# Side-chain swaps in a nanobody against a PilZ domain-containing protein

The target was a bacterial PilZ domain-containing protein.

Target sequence: MVETRNAPRVRTAMPAHIERAGKKITCMIRDISTSGAALQFFDGTDRIPASFDLIIPEHGLKLSCRVAWRAPFRMGVMFL

Starting nanobody, numbered sequentially rather than by an antibody scheme: QVQLQESGGGLVQPGGSLRLSCAASGFTFSSYVMSWVRQAPEKGLEWVSTISSSGSYTYYKDSVKGRFTVSRDNAKNTLYLQMNSLKPEDAAQYYCARISMDDDSGDLDIYDLRGQGTQVTVSS

Co-folded model of the target and the binder:
């Protein structure tokens, strides 16, 4: 079930990555809900595409994401 | 007393190897994602590697991938960085750093604890 109204966000410090052109781009998940997440990147966000798969190896998850907002080292994503 | 203490740095020739250690005390080490970061003279802090709290998943900056291996021993509260095939550009003060659990800092420092660091010098 996808919750679309102010779903509770869980604060976390969970490593994840995005795969692009055969390379992994490492980030940290700072909070997560059923509908989206806040991500923080070590090398900035300017080359991160508007849509991507977020891979969370520790939980065996692959989540389709669309960027909702972008700051220099952080972004918010919505799960599709 | 919450503390991180790095050791194992030194002088090495290009192509050489070093193993860094980081002893953690005063907090539940196994609950934290940990990173190695480095700083060369007159440069900002550069991310090198990150390891999950369990140690099962590791992440590397592209320029060190295949040469550096991060690991941890949660029973000994110790983080390690094995550095092989060292290059002059790897010379820096190396720090272990604890990833903050506090999201309230916004875009500010992702790390809430670092040690004093250990110097790695690469010269021919």

Every structure and outcome here was computed, not measured.

## Trial 1: S100N

In the binder's CDR3, S100 made a backbone hydrogen bond to target R30. With S100N, predicted binding went up, and this design became the reference for the next trial.

N100 kept that bond and added one to target R74. The pose shifted, bringing binder T50 against target F42 and giving binder M101 a backbone bond to R30. Firmer anchoring of the loop probably helped.

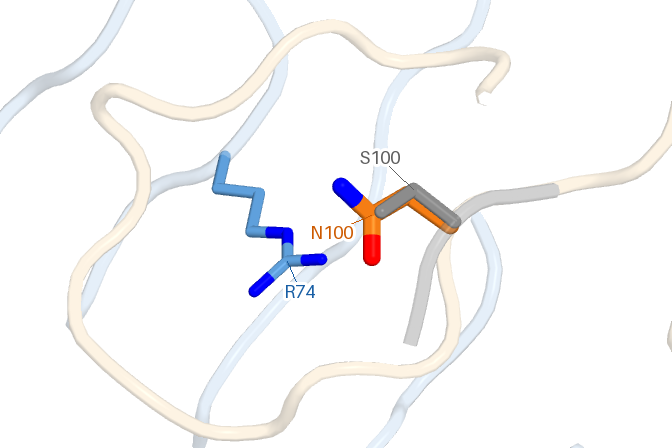
S100N beside target R74, with the old binder overlaid on the new pose (old side chain gray, new one orange, target residues blue). Dashes in these pictures mark polar contacts in a single prediction; the description keeps to bonds found in a majority of the models.

## Trial 2: G106D

G106, also in CDR3, only grazed target W69, A71, P72 and R74. As a result of G106D, predicted affinity decreased, and the swap was dropped.

D106 merely brushed R74, forming no salt bridge. The pose moved, undoing the contacts that binder T50 and M101 had just gained. The loop may need glycine's flexibility here.

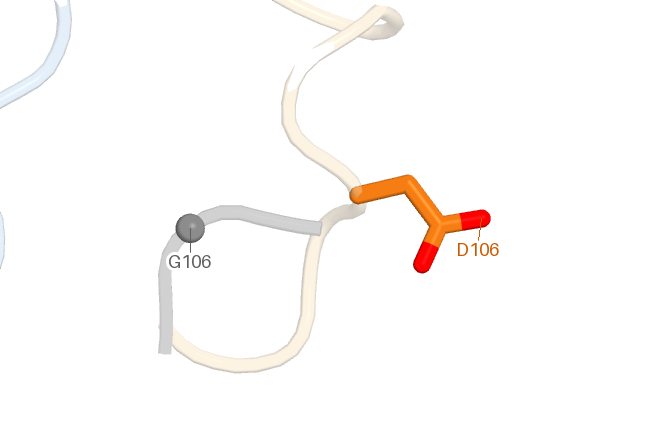
G106D, with the old binder overlaid on the new pose and no target residue near enough to draw.

## Trial 3: Y59W

Y59 in CDR2 lay against target P15, T26, M28 and F42 and hydrogen-bonded to the A13 backbone. If tested, Y59W was expected to come out ahead of the reference, so it was carried forward.

W59 kept that packing, extended it to target A13 and C27, and bonded to the C27 backbone instead. Binder W47 also reached target T26. The larger ring likely covered this mostly nonpolar patch better while still donating a hydrogen bond.

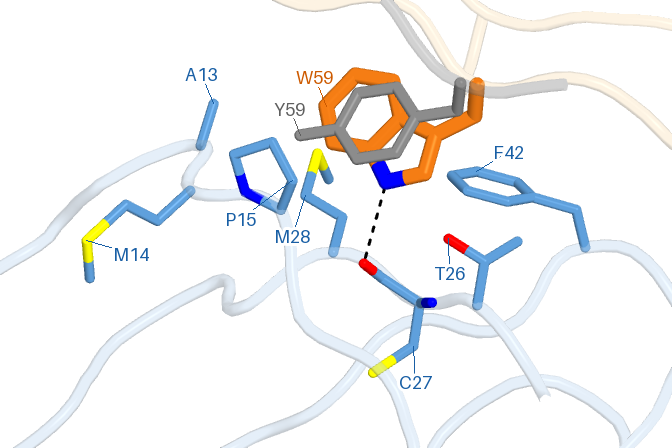
Y59W among target A13, P15, T26, C27, M28 and F42.

## Trial 4: T50M/I110W

T50 in CDR2 touched target F42, and I110 in CDR3 touched F42 and F73. The change to T50M/I110W made the binder's predicted hold far looser, and the reference stood.

M50 spread onto target P15 and M28, while W110 met M28, Q40, F41 and F42 but left F73. The pose shifted, and binder Y57 lost its hydrogen bond to target E58. Together, the larger side chains may have crowded the area around F42.

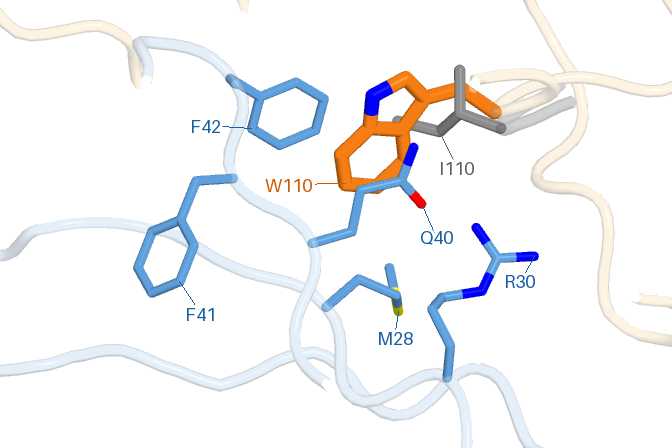
I110W near target M28, Q40, F41 and F42, with the old binder overlaid on the new pose.

## Trial 5: T50W/W59Y

Binder T50 rested on target F42, while binder W59 covered the patch around target C27. The T50W/W59Y variant's predicted affinity decreased sharply, and neither swap was kept.

W50 reached target P15, T26, C27, M28 and F42 and hydrogen-bonded to T26, but Y59 retained only P15 and T26. A tryptophan reaching this patch from position 50 apparently could not stand in for one at 59.

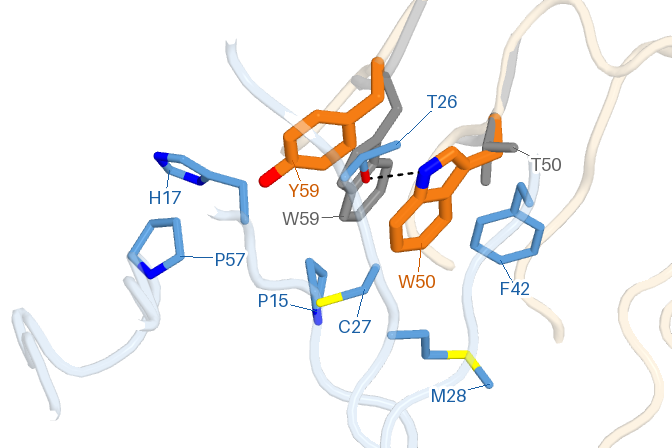
T50W/W59Y near target P15, T26, C27, M28 and F42, with the old binder overlaid on the new pose.

## Trial 6: I99F

I99 in CDR3 leaned on target F42. With I99F, predicted binding went down, so isoleucine stayed.

F99 kept F42 and added target M28 and Q40. The contacts do not explain the loss, though a rigid ring may fit this space less comfortably.

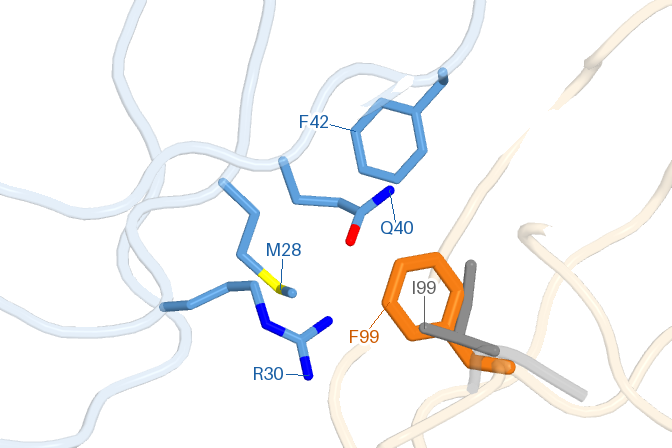
I99F beside target M28, R30, Q40 and F42.

## Trial 7: W59I

Binder W59 spanned target A13, P15, T26, C27, M28 and F42. As a result of W59I, computed affinity fell steeply, and the swap was discarded.

I59 reached only T26 and F42, and the C27 hydrogen bond vanished. So did the bonds from binder Y57 to target E58 and binder N100 to target R74. Being hydrophobic seemed insufficient without tryptophan's breadth and ring NH.

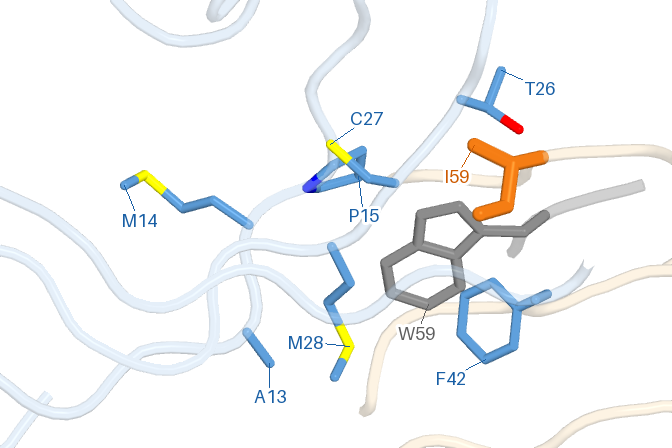
W59I among target A13, P15, T26, C27, M28 and F42.

## Trial 8: T50W/I110M

Binder T50 and I110 both contacted target F42, with I110 also on F73. T50W/I110M was predicted to fall far behind the reference and was set aside.

W50 met target M28, Q40 and F42, while M110 kept only F73. Binder W59 lost its packing against target T26 and C27, and binder K61 lost its salt bridge to target D43. Bulk at 50 may have disturbed W59, although the swaps' effects were not separated.

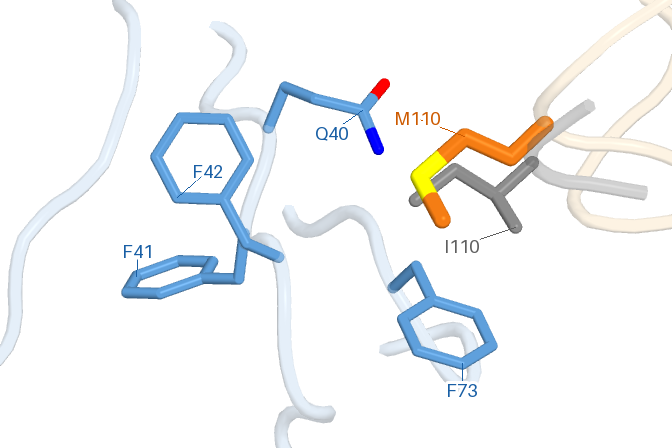
I110M beside target Q40, F41, F42 and F73.

## Trial 9: D103L/I110S

In CDR3, D103 formed salt bridges with target R11 and R30, and I110 sat against target F42 and F73. The change to D103L/I110S loosened the modelled hold, leaving the reference in place.

L103 simply rested against R11. S110 traded its aromatic neighbours for a hydrogen bond to target Q40, and binder I99 came off F42. Lost charge pairing, lost nonpolar packing or both could be responsible.

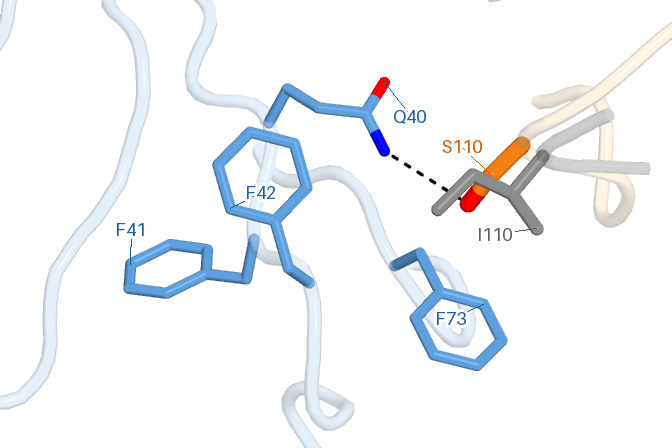
I110S beside target Q40, F41, F42 and F73.

## Trial 10: D102Y/D103W

In CDR3, D102 made a backbone hydrogen bond to target R74, next to D103's salt bridges with target R11 and R30. The D102Y/D103W variant's predicted affinity decreased, and it was not kept.

Y102 preserved the backbone bond, while W103 lay against target D31 and A38 with no salt bridges. Replacing both acids with aromatic rings probably suited this arginine-rich surface poorly.

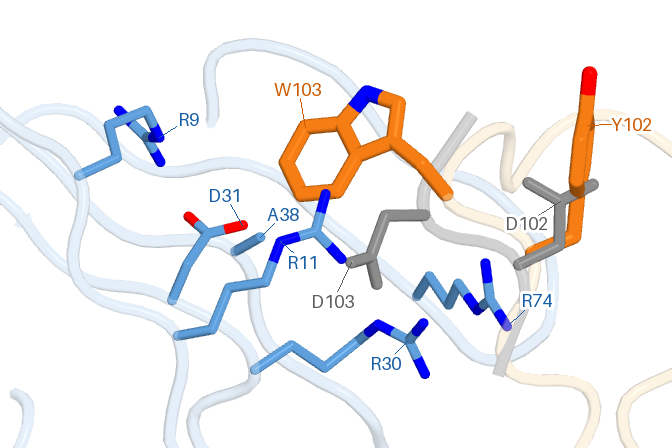
D102Y/D103W near target R11, R30, D31, A38 and R74.

## Trial 11: T50L

Binder T50 touched only target F42. With T50L, predicted binding stayed about the same, and threonine was retained.

L50 likewise touched only F42. The pose shifted: binder W59 exchanged its hydrogen bond to target C27 for one to H17, binder Y57 lost its bond to target E58, and binder V33 reached target P15. These changes may have roughly cancelled.

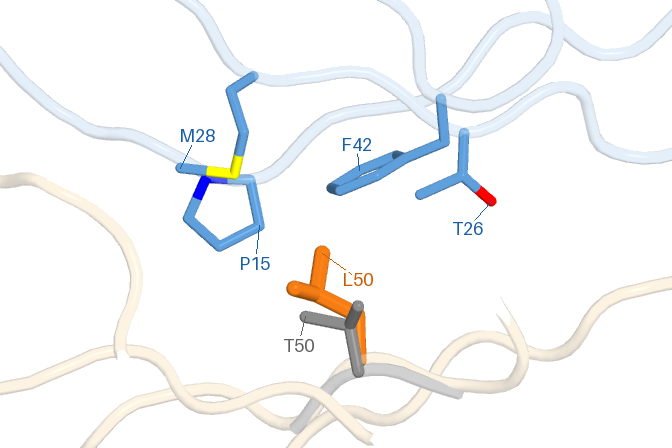
T50L near target P15, T26, M28 and F42, with the old binder overlaid on the new pose.

## Trial 12: M101Y

M101 in CDR3 held target R30 through a backbone hydrogen bond. As a result of M101Y, predicted affinity decreased, and the reference was unchanged.

Y101 kept the bond and added packing against target R11, M28 and R30. Nothing in those contacts explains the decline, though the ring may have been awkward to accommodate.

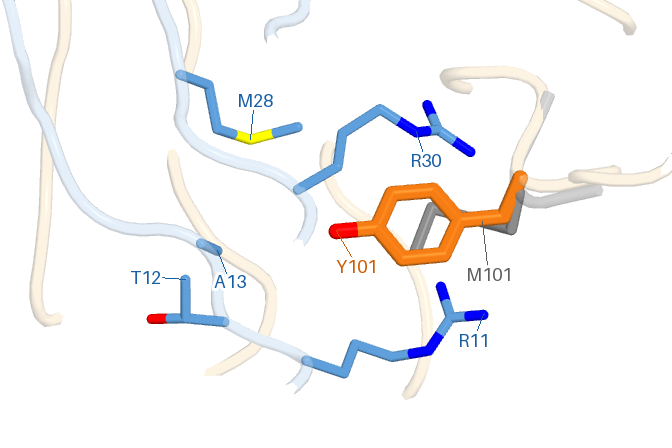
M101Y beside target R11, M28 and R30.

## Trial 13: D102W

Binder D102 engaged target R74 by a backbone hydrogen bond. If tested, D102W was expected to trail the reference, so it was dropped.

W102 lay against target R11 instead. Binder D103 took over the backbone bond to R74 but lost its salt bridge with target R30, suggesting that the ring unsettled its neighbour.

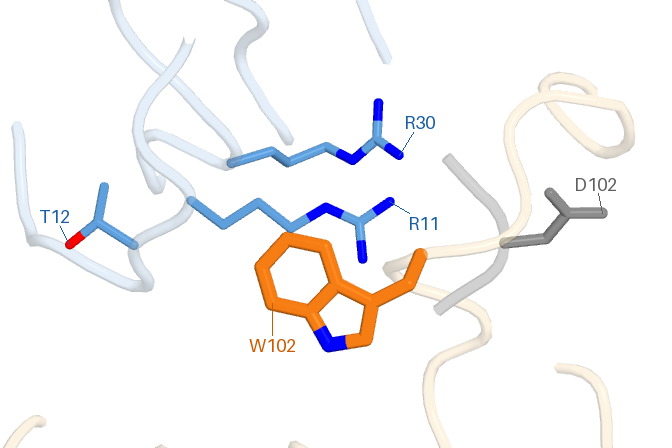
D102W beside target R11, T12 and R30.

## Trial 14: D102Y

Binder D102, with its backbone bond to target R74, was next swapped for tyrosine on its own. The effect of D102Y was a looser predicted hold, and aspartate stayed.

Y102 lost that bond and only skimmed target R30. Binder M101 gained a backbone bond to target R11, but binder D103 again lost its R30 salt bridge, a plausible cost of either aromatic swap.

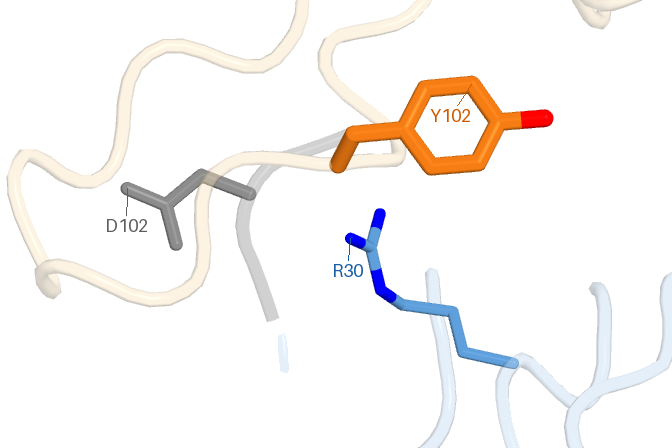
D102Y beside target R30.

## Trial 15: W59L

Binder W59 covered the patch around target P15 and M28 and bonded to the C27 backbone. The W59L variant's computed affinity decreased greatly, so tryptophan remained.

L59 touched only target T26, which binder W47 no longer reached. Like isoleucine, leucine was probably too small for the patch, and its side chain could offer no hydrogen bond.

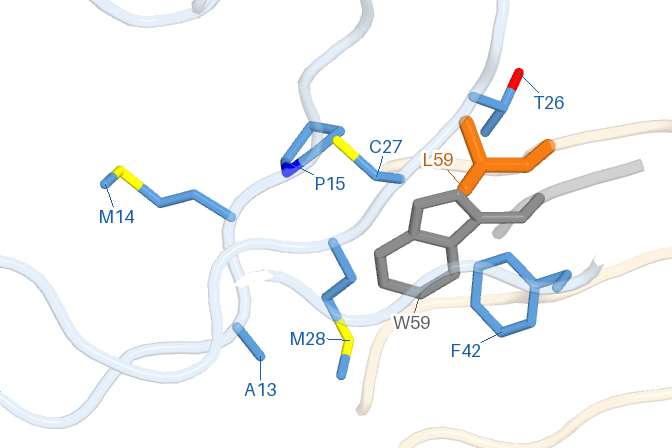
W59L among target A13, P15, T26, C27, M28 and F42.

## Trial 16: T50M

Binder T50, resting on target F42, became methionine with no accompanying swap. With T50M, predicted binding went down, and the reference stood.

M50 reached target P15 and M28 as well as F42. The surrounding contacts rearranged as they had with the tolerated leucine, so that shift alone cannot explain the loss. Methionine may have intruded on the surface binder W59 used.

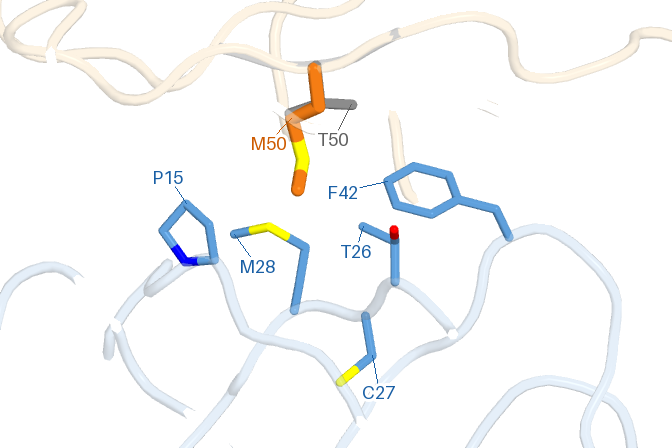
T50M near target P15, M28 and F42, with the old binder overlaid on the new pose.

## Trial 17: D102L

Binder D102, backbone-bonded to target R74, was swapped for leucine. After D102L, predicted affinity roughly held, and the swap was not adopted.

L102 made backbone bonds to target R30 and R74. Binder D104 gained one to R74, and binder S105 touched target W69. Charge at 102 thus seemed dispensable, and leucine, unlike the aromatics, spared binder D103's salt bridges.

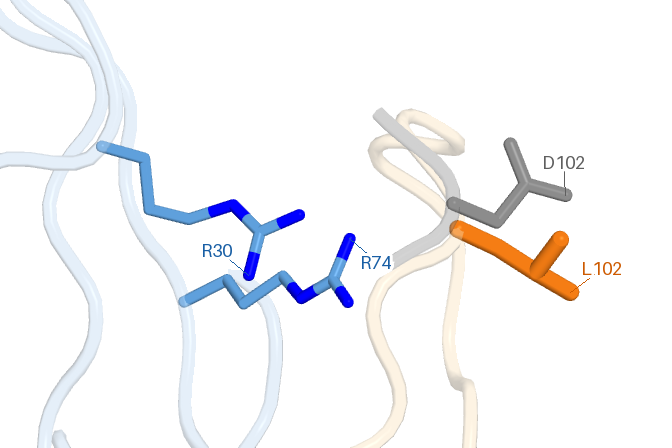
D102L beside target R30 and R74.

## Trial 18: V33T/M101S

V33 in CDR1 sat against target M28, and M101 in CDR3 made a backbone bond to target R30. If tested, V33T/M101S was expected to come out ahead of the reference, and both swaps were kept.

T33 only grazed M28, S101 only brushed target R30 and R74, and binder N100 lost its backbone bond to R30. These thinner contacts do not explain the gain. Small polar side chains may have suited these positions, but neither swap can be credited alone.

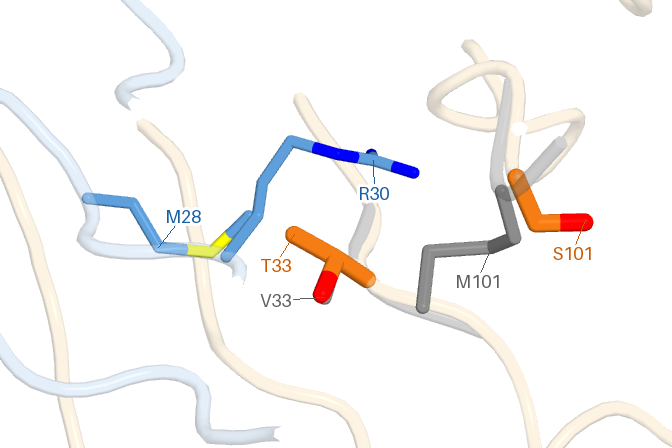
V33T/M101S beside target M28 and R30.

## The resulting design

The best design carried V33T/Y59W/S100N/M101S. It was predicted to bind far better than the starting nanobody, and its interface was modelled with confidence.

Final sequence: QVQLQESGGGLVQPGGSLRLSCAASGFTFSSYTMSWVRQAPEKGLEWVSTISSSGSYTWYKDSVKGRFTVSRDNAKNTLYLQMNSLKPEDAAQYYCARINSDDDSGDLDIYDLRGQGTQVTVSS

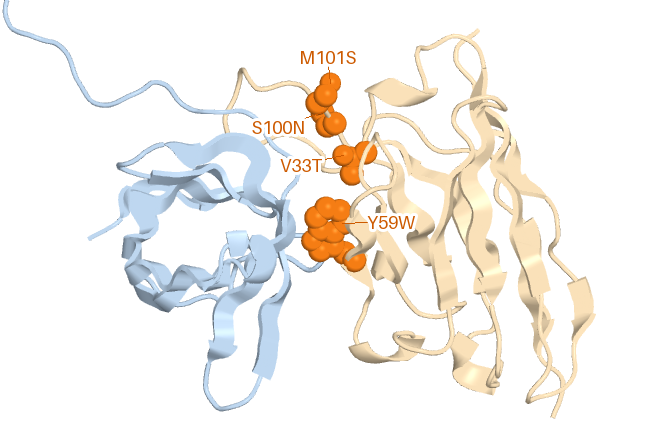
The whole final complex, with the target pale blue, the binder pale orange and the side chains changed by V33T/Y59W/S100N/M101S as orange spheres.

## What this target wants from a binder

The predictions favored tryptophan at binder position 59, covering target A13, P15, T26, C27, M28 and F42 and bonding to the C27 backbone. Tyrosine did less well, and leucine and isoleucine far less. Nearby, binder Y57 bonded to target E58 and binder K61 paired with target D43, though neither was varied.

Target F42 was also surrounded by binder W47, T50, I99 and I110. The predictions favored modest side chains at the positions varied there: threonine or leucine at 50, and isoleucine at 99 and 110, although 110 was changed only in paired swaps.

Facing the target's arginines, they favored asparagine at 100 and aspartate or leucine at 102, with backbone bonds to target R74. Aspartate at 103, also varied only in pairs, supplied salt bridges to target R11 and R30. Threonine at 33 and serine at 101 were favored together.

The swaps to avoid, by these predictions, were aromatics at binder positions 99, 101 or 102, methionine or probably tryptophan at 50, and aspartate in place of G106. Larger side chains often touched more of the target while lowering predicted affinity.